# An antibody against a HicB-like antitoxin

How does an antibody hold a surface where carboxylates sit beside hydrophobic side chains? Covering the nonpolar groups is favorable, but taking water away from the acids is costly unless they find new partners. That was the problem posed by our target, a HicB-like antitoxin domain protein from a toxin-antitoxin system.

The target sequence was: MRYAVVIEKAEGNYSAYVPDLPGCVATGETVAAVEAEIREAIRFHIDGLKDDGLPAPAPTSLAVSIET

The starting antibody Fv was: VH: EVQLLESGGGLVQPGGSLRLSCAASGFTLINYYTSWVRQAPGKGLEWVSSIIGPRDYTYYADSVKGRFTISRDNSKNTLYLQMNSLRAEDTAVYYCARGGSYRARDRNALVVWGQGTTVTVSS VL: QAVLTQPASLSASPGASASLTCTLRSGIRVSRRSIYWYQQKPGSPPQYLLRYGSDSDKQQGSGVPSRFSGSKDASANAGILLISGLQSEDEADYYCMIAYTYGAVFGGGTKLTVL

Co-folded model of the target and the binder:
């Protein structure tokens, strides 16, 4: 399964969130660092939902870049 | 130095309203899982509410849902708890707490705590 | 049915060890949960001690002495906080916690007396 990830430039670092996993977030000092952090955060978030007896949402979001 | 400082506690009548503040220093509040936890006199700890940055995902204990609202002012680096329809059982010391590192398990650790602010709901 | 159950009090001698238990409700397996531990002294806020998931998945709080450690007893469905080499300063209330994806729950706390 593939979840869309949005990475945002934040004050002094980068942050990431997962549109299909509400509350799954991470930060990092570089884009590469935040990608690693959000990858781990997704795994733990899905495991946490299973431990709570909740279903993991299906990935339904896509992220695209549009030239304007 | 990472610090949290609560304020806004006081004496309020049942049915009244009060807003608590938690000023954060040494870190940027939007980047962390932050929570309110309360402790009634002589009782244990009870989780109340959390907000998860960088987006404002909010969660509430059933005992306060619909009456309390957690929010954040990023320009002031301050967390808020708006408490409405207050009841005697809401009487407690209210603590502000921040999660650990940004791994999901450590995020929920409630690693940094403020000193607390006292709310008394009494006629 | 409390989600987490802790004995109300425990006493132990200076220099000895204390084992504080945190028993999970039936239907919640300690093997599937990290157990968080907090210390609270009178008049002070709680302080984070440690998290224990497994020997390979744990975290000591900043500045927390290594004589504080976590473990689990799967047969009792319990998390354990072990305090070895007890000192008078260890006299406090101790809370366990588990975190849900969208919330948390604390145990009722154990008052540790060092005599």
């Amino acid at each position: 399964m593939r979840y869309a990830v949005v990475i945002e430039k934040a004050e002094g670092n980068y942050s990431a969130y997962v549109p299909d996993l509400p509350g799954c977030v991470a930060t990092g000092e570089t884009v590469a660092a935040v990608e690693a952090e959000i990858r781990e955060a997704i795994r733990f978030h899905i495991d946490g939902l299973k431990d709570d007896g909740l279903p993991a949402p299906a990935p339904t979001s896509l992220a695209v870049s549009i030239e304007t | 130095e990472v610090q949290l400082l609560e304020s806004g506690g006081g004496l309020v009548q049942p049915g009244g309203s009060l807003r608590l503040s938690c000023a954060a220093s040494g870190f940027t509040l939007i980047n962390y899982y932050t929570s309110w936890v309360r402790q009634a006199p002589g009782k244990g700890l009870e989780w109340v509410s959390s907000i998860i940055g960088p987006r404002d995902y909010t969660y509430y204990a059933d005992s306060v849902k619909g009456r309390f609202t957690i929010s954040r002012d990023n320009s002031k680096n301050t967390l808020y708890l708006q408490m409405n329809s207050l009841r005697a059982e809401d009487t407690a010391v209210y603590y502000c707490a921040r999660g650990g590192s940004y791994r999901a398990r450590d995020r929920n650790a409630l690693v940094v705590w403020g000193q607390g602010t006292t709310v008394t709901v009494s006629s | 049915q409390a989600v987490l159950t802790q004995p109300a009090s425990l006493s132990a001698s200076p220099g000895a060890s204390a084992s504080l238990t945190c028993t999970l409700r039936s239907g919640i397996r300690v093997s599937r949960r990290s157990i968080y531990w907090y210390q609270q002294k009178p008049g002070s806020p709680p302080q984070y001690l440690l998290r224990y998931g497994s020997d390979s998945d744990k975290q000591q709080g900043s500045g927390v002495p290594s004589r504080f450690s976590g473990s689990k007893d799967a047969s009792a469905n319990a998390g354990i906080l072990l305090i070895s080499g007890l000192q008078s300063e260890d006299e406090a209330d101790y809370y366990c916690m588990i975190a849900y994806t969208y919330g948390a729950v604390f145990g009722g706390g154990t008052k540790l007396t060092v005599l």

Every structure and binding effect here was computed, and none was measured. The prefixes H: and L: mark the antibody's heavy and light chains, each numbered sequentially, while residues without a prefix, such as H45 or L49, belong to the target. Each design was made from the best so far, the incumbent, and compared with it.

## The light chain at D51 and D52

We began with L:T101Q in CDR-L3. The threonine lay against L49 and hydrogen-bonded to D52 and the backbones of G48 and L49. When binding was modelled, the result was a large loss relative to the incumbent. No reliable pose emerged, but glutamine was probably too long to reproduce those close polar contacts.

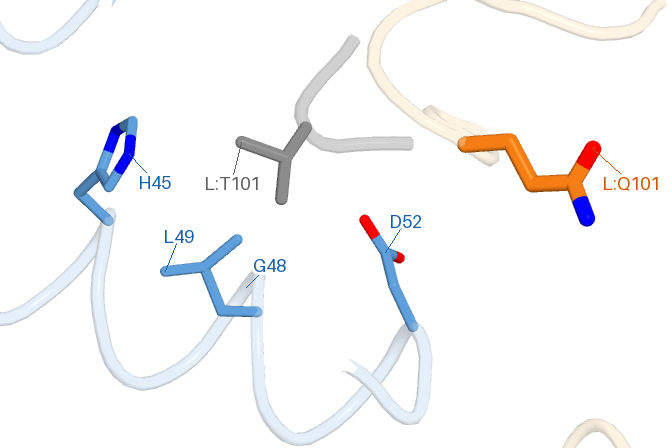
L:T101Q is overlaid on the earlier pose, with the old side chain gray, the new one orange, and target H45, G48, L49 and D52 blue. The close-ups each come from a single predicted structure, whose polar contacts are dashed; the text follows the consensus of the predictions, so the two can differ.

Next came H:N31D + L:T101D + L:Y102W. Besides that threonine, it replaced an asparagine that grazed N13 and T27, and a tyrosine that hydrogen-bonded to the P22 backbone and rested on H45, L49 and L54. After these substitutions, predicted affinity was far lower. The complex could not be placed with confidence. An aspartate beside D52 may have been repelled, although no single substitution could be blamed.

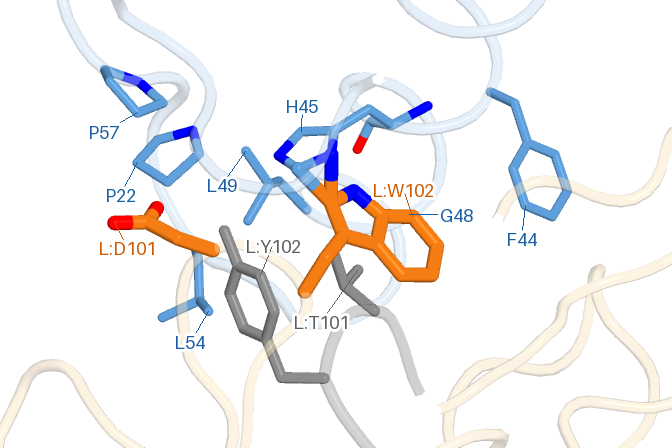
L:T101D + L:Y102W is shown with target P22, F44, H45, G48, L49, L54 and P57.

H:R103S + L:R33T + L:Y102W changed the same tyrosine and two arginines. H:R103 only brushed E37 and F44, whereas L:R33, in CDR-L1, lay against D51, hydrogen-bonded to its backbone and formed a salt bridge with D52. This entry was a large predicted regression. With no dependable pose, the loss of that salt bridge was only one possible cause.

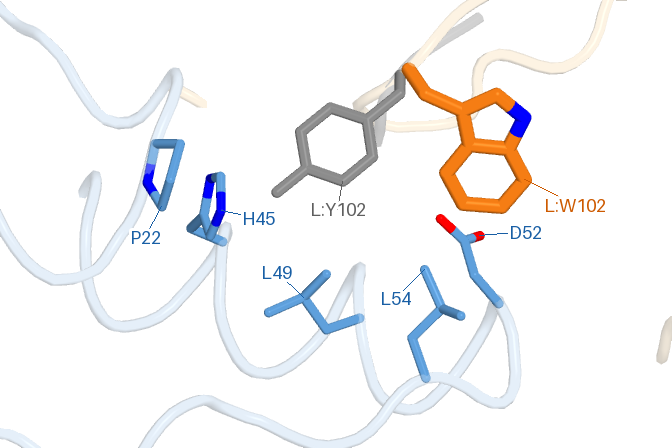
L:Y102W is overlaid on the earlier pose near target P22, H45, L49, D52 and L54.

L:R33Y changed only the arginine that held D51 and D52. What it produced was much weaker predicted binding. The pose was again uncertain, but the substitution stood alone, suggesting that an aromatic ring could not replace a positive charge beside these acids.

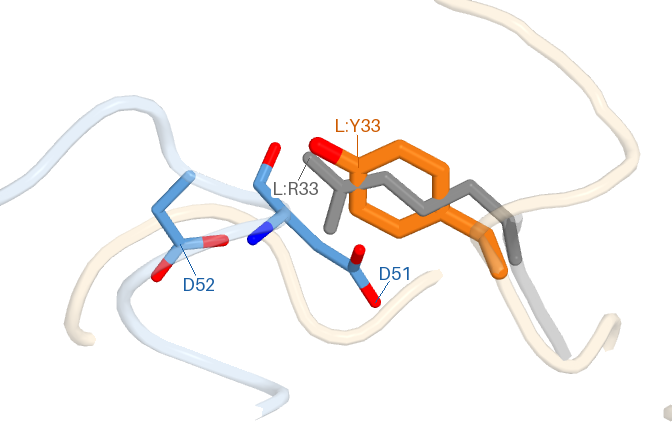
L:R33Y is overlaid on the earlier pose beside target D51 and D52.

H:I52M + L:R33H altered that arginine along with a CDR-H2 isoleucine that rested on V25. The binding calculation gave a large loss and no trustworthy pose. Histidine is shorter than arginine and mostly neutral, so it probably served the aspartates poorly, though the methionine may also have contributed.

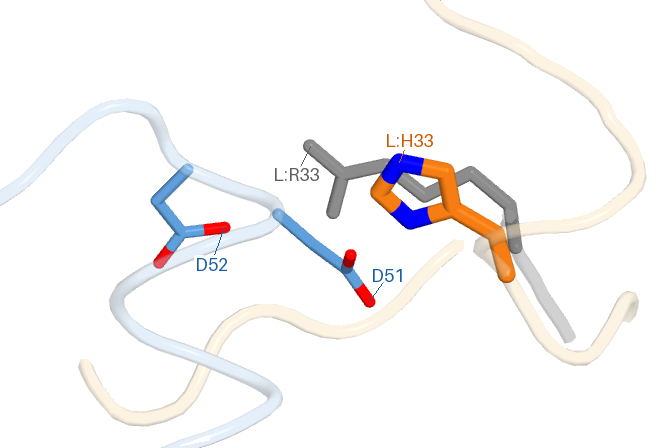
L:R33H is overlaid on the earlier pose beside target D51 and D52.

With the start still the incumbent, L:Y100L replaced a CDR-L3 tyrosine that leaned on D52. After this substitution, predicted affinity was higher, and the design became the incumbent. Leucine kept the D52 contact, while H:R105 came near the like-charged R43. The smaller side chain may have fitted more comfortably, but the contacts did not explain the gain.

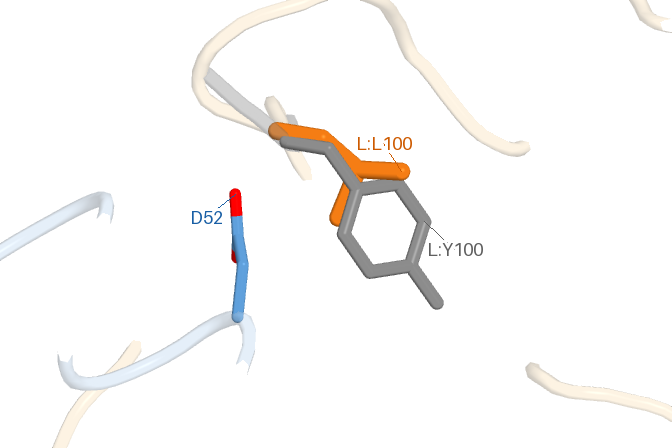
L:Y100L is shown beside target D52.

## The strands and the neighboring loop

H:R55Q + H:Y102L took us to the target's strands. In the incumbent, H:R55 of CDR-H2 formed a salt bridge with E8 and lay on Y17, while H:Y102 of CDR-H3 touched T27. This entry was a predicted improvement, and both substitutions were carried forward. Glutamine hydrogen-bonded to E8 and kept Y17, leucine skimmed V25, A26 and T27, and H:I52 settled against V25. Smaller residues may have let the loops sit better, though the credit could not be divided.

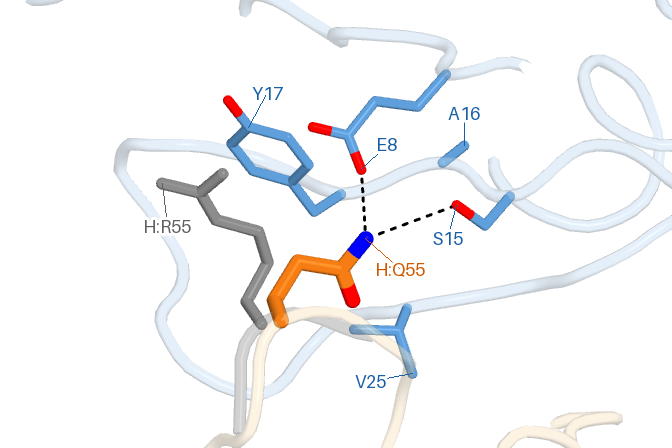
H:R55Q is shown with target E8, S15, A16, Y17 and V25.

H:Q55Y + L:R33T replaced the glutamine at E8 and Y17 and the arginine at D51 and D52. What the pair produced was far weaker modelled binding. The tyrosine hydrogen-bonded to E8 and S15 and spread over A16, Y17 and V25, while H:P54 gained V25 and T27 and H:I52 lost V25. The threonine made no lasting contact. Broader coverage of the strands apparently could not make up for losing L:R33.

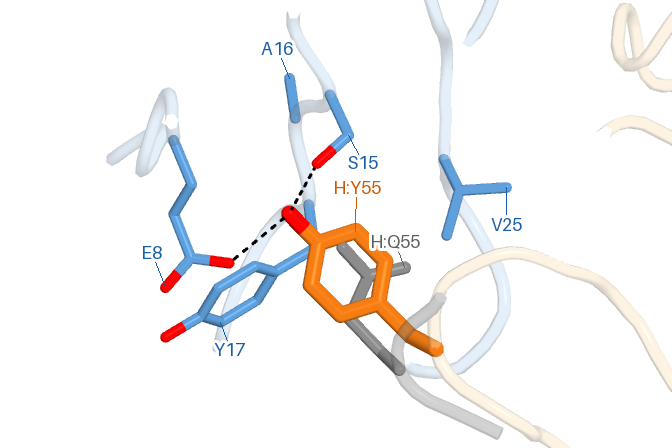
H:Q55Y is shown with target E8, S15, A16, Y17 and V25.

H:Y59N + L:Y102I removed two tyrosines near the target's loop. The first grazed P22 and G23, and the second linked the P22 backbone to H45, L49 and L54. When binding was computed, the result was a large loss. Asparagine had no stable partner, isoleucine only brushed D52, and H:R105 left F44, although H:R107 gained a hydrogen bond to the G23 backbone. Isoleucine probably could not fill the space the ring had occupied.

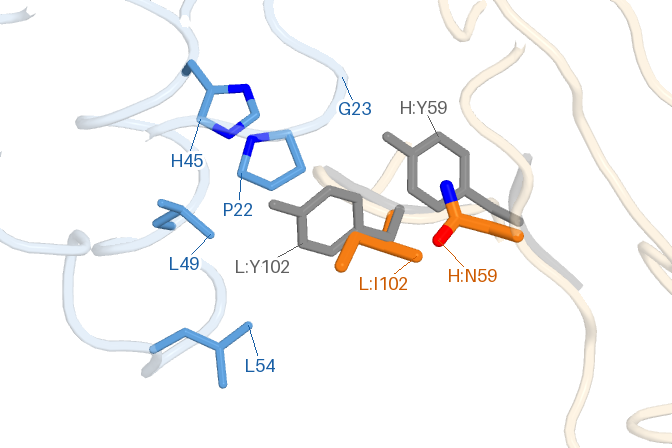
H:Y59N + L:Y102I is shown with target P22, G23, H45, L49 and L54.

H:Q55R + L:L100R put arginines where glutamine had met E8 and Y17 and leucine had met D52. Afterward, predicted affinity was lower. H:R55 regained its salt bridge with E8, while L:R100 touched D52 without forming one. A nearby acid, it seemed, was not reason enough for an arginine.

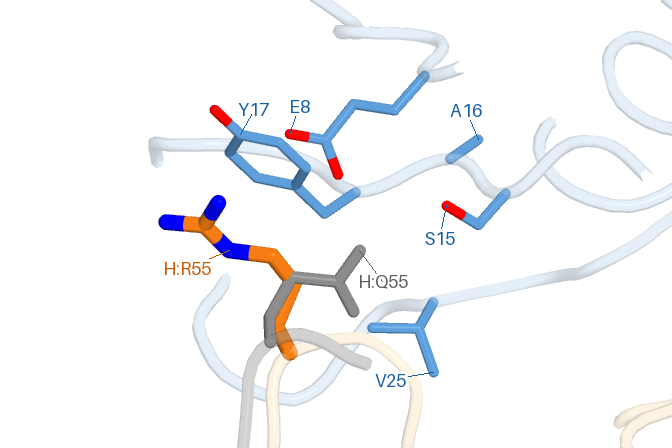
H:Q55R is shown with target E8, S15, A16, Y17 and V25.

## The helical face and its surroundings

H:R103Y + L:L100Y + L:Y102T changed a CDR-H3 arginine now paired with E37, the leucine on D52, and the tyrosine spanning P22, H45, L49 and L54. This entry was a computed regression. H:Y103 hydrogen-bonded to E37 and lay along E40 and A41, and L:Y100 still met D52. However, L:T102 lost touch with the target, and L:T101 lost its bonds to the G48 and L49 backbones. The ring at L:102 may have helped position its neighbor, though the design also undid an earlier gain at L:100.

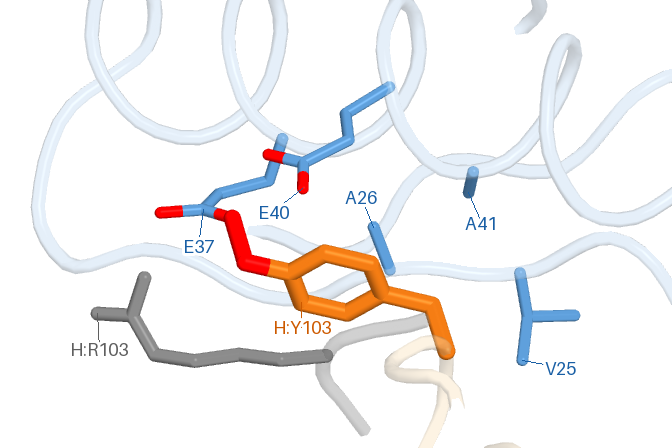
H:R103Y is shown with target V25, A26, E37, E40 and A41.

H:A104M + L:Y102W enlarged both an alanine resting on A41 and F44 and that same light-chain tyrosine. What this produced was weaker predicted binding. Methionine kept the alanine's partners, but tryptophan merely grazed L54, and L:T101 lost its bond to the L49 backbone. The larger ring was the likelier culprit, suggesting that shape mattered as well as aromatic character.

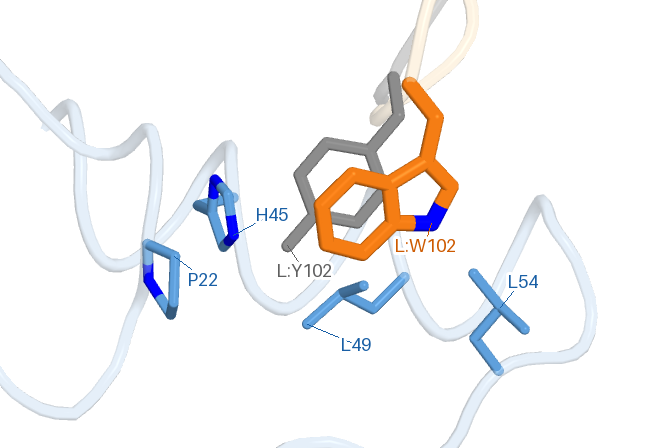
L:Y102W is shown with target P22, H45, L49 and L54.

H:A104W changed only the alanine on A41 and F44. Modelled binding came out roughly level with the incumbent, which stayed. Tryptophan added E40 to those contacts and H:R107 bonded to the G23 backbone, but H:R103 lost its salt bridge with E37. There appeared to be room for bulk here, with gains and losses cancelling.

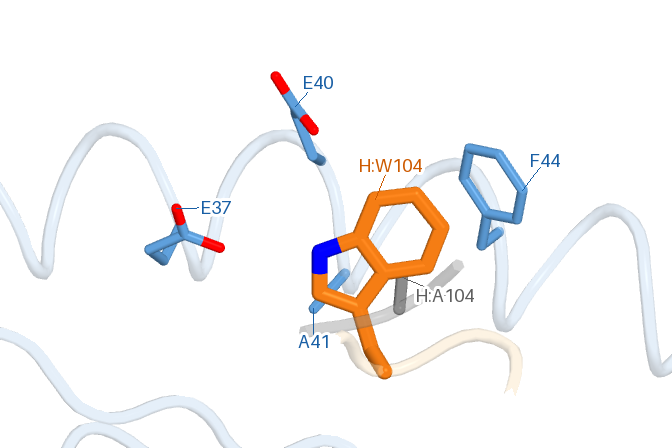
H:A104W is shown with target E37, E40, A41 and F44.

H:G100K replaced a CDR-H3 glycine that had no regular contact with the target. After this substitution, predicted affinity was higher, giving a new incumbent. Lysine made no steady contact either, but H:R103 gained a salt bridge with E40 while packing less against E37. The effect was presumably indirect, through the shape of the loop or longer-range attraction to an acidic surface.

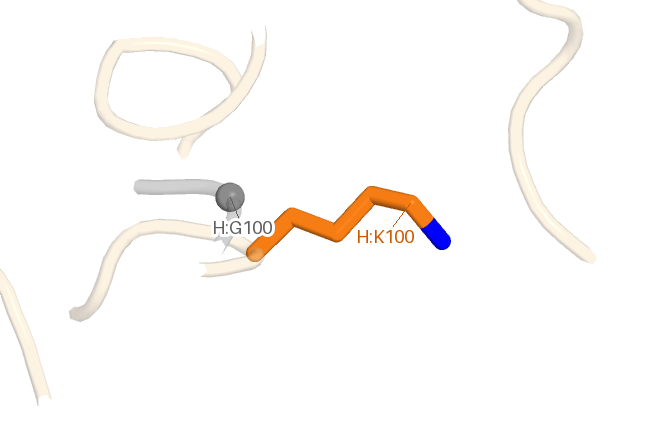
H:G100K is shown with no target residue close enough to draw.

H:Y59L + H:R107S changed two residues with only glancing contacts, the tyrosine at P22 and G23 and the arginine at G23 and V25. This entry was a predicted regression. Neither replacement engaged the target, and both H:R103 and H:R105 lost salt bridges with E40, although L:Y102 recovered contacts with P22 and H45. One or both of the old residues may have supported the surrounding loops.

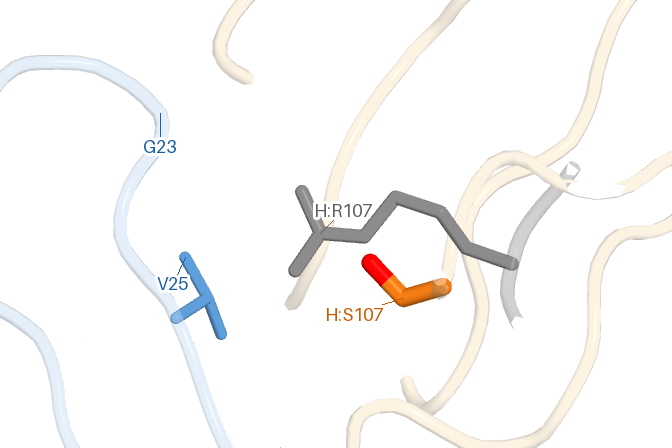
H:R107S is shown with target G23 and V25.

H:R103S + H:A104P replaced the arginine bridging E37 and E40 and the alanine against F44. What it produced was essentially unaltered predicted binding, so the incumbent remained. Serine had no lasting contact, while proline sat on A41 and F44. Either the salt bridges were worth little, as is common for exposed ones, or proline compensated for them.

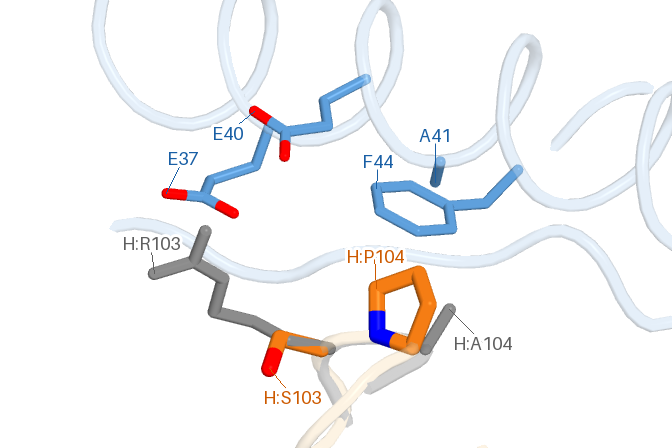
H:R103S + H:A104P is shown with target E37, E40, A41 and F44.

H:Y33K + H:Q55P + L:Y102F ranged across the interface. H:Y33, in CDR-H1, had no steady partner, H:Q55 bonded to E8 and lay on Y17, and L:Y102 in this incumbent rested on L49 and L54. After these substitutions, computed affinity was higher, and all three were kept. Lysine stayed out of contact, proline retained Y17 without the E8 bond, and phenylalanine retained both leucines. CDR-H3 also gained packing against A26, E37 and A41. The hydroxyl of L:Y102 thus seemed dispensable, but added charge, a stiffer loop or a less polar ring could each have supplied the gain.

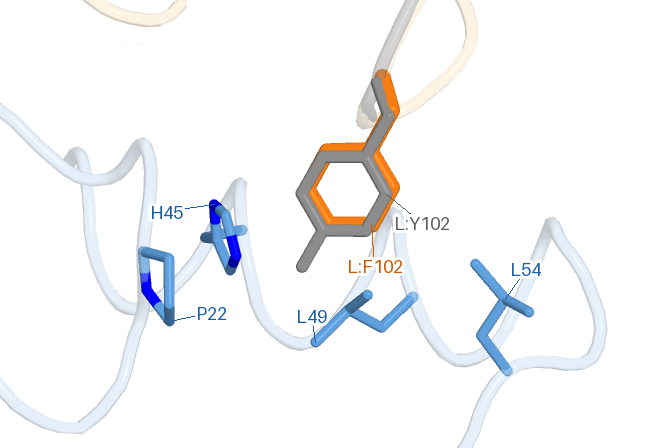
L:Y102F is shown with target P22, H45, L49 and L54.

H:R105K exchanged a CDR-H3 arginine that paired with E40 and lay against F44. When binding was modelled, the result was near parity, and the substitution was not kept. Lysine held F44 without the salt bridge, suggesting that this ion pair contributed little.

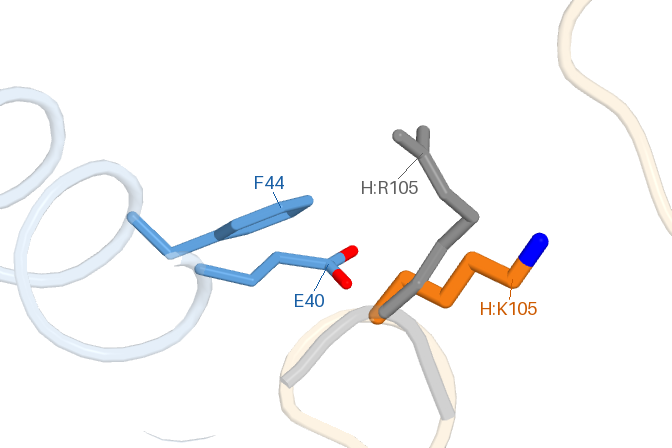
H:R105K is shown with target E40 and F44.

## The whole interface

The best design overall carried H:Y33K + H:R55P + H:G100K + H:Y102L + L:Y100L + L:Y102F. Its predicted binding was far better than that of the start, and its interface was modelled with confidence.

Its sequence was: VH: EVQLLESGGGLVQPGGSLRLSCAASGFTLINYKTSWVRQAPGKGLEWVSSIIGPPDYTYYADSVKGRFTISRDNSKNTLYLQMNSLRAEDTAVYYCARGKSLRARDRNALVVWGQGTTVTVSS VL: QAVLTQPASLSASPGASASLTCTLRSGIRVSRRSIYWYQQKPGSPPQYLLRYGSDSDKQQGSGVPSRFSGSKDASANAGILLISGLQSEDEADYYCMIALTFGAVFGGGTKLTVL

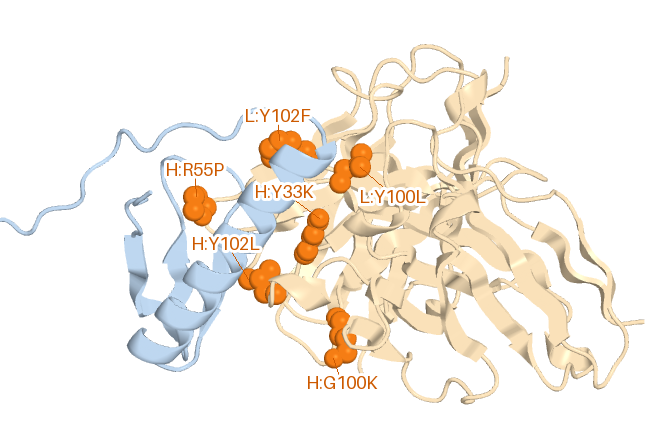
The whole final complex is shown with the target pale blue, the binder pale orange, and side chains that differ from the start as orange spheres.

So what did this target want? Above all, the predictions favored a precise light-chain grip around D51 and D52. That meant a long, positive arginine at L:33 and a compact, hydrogen-bonding threonine at L:101, and every design that replaced either fared far worse. Beside them, the predictions preferred leucine to tyrosine at L:100, and a phenylalanine or tyrosine ring at L:102 to cover L49 and L54. Tryptophan, isoleucine and threonine at L:102 appeared only in losing designs, though always with other substitutions.

On the strands and adjacent loop, the favored heavy chain offered mostly nonpolar packing through H:I52, H:P54, H:P55, H:Y57 and H:L102. The helical face around E37, E40 and F44 was more forgiving, accepting small or bulky residues at H:104 and the loss of some salt bridges. Lysine just outside the contact surface was favored at H:100, and possibly at H:33.

The predictions argued against disturbing the light-chain anchors, trimming H:Y59 and H:R107 together, and adding arginine merely because an acid lay nearby. They favored keeping the grip on the two aspartates intact while adjusting size and charge around it.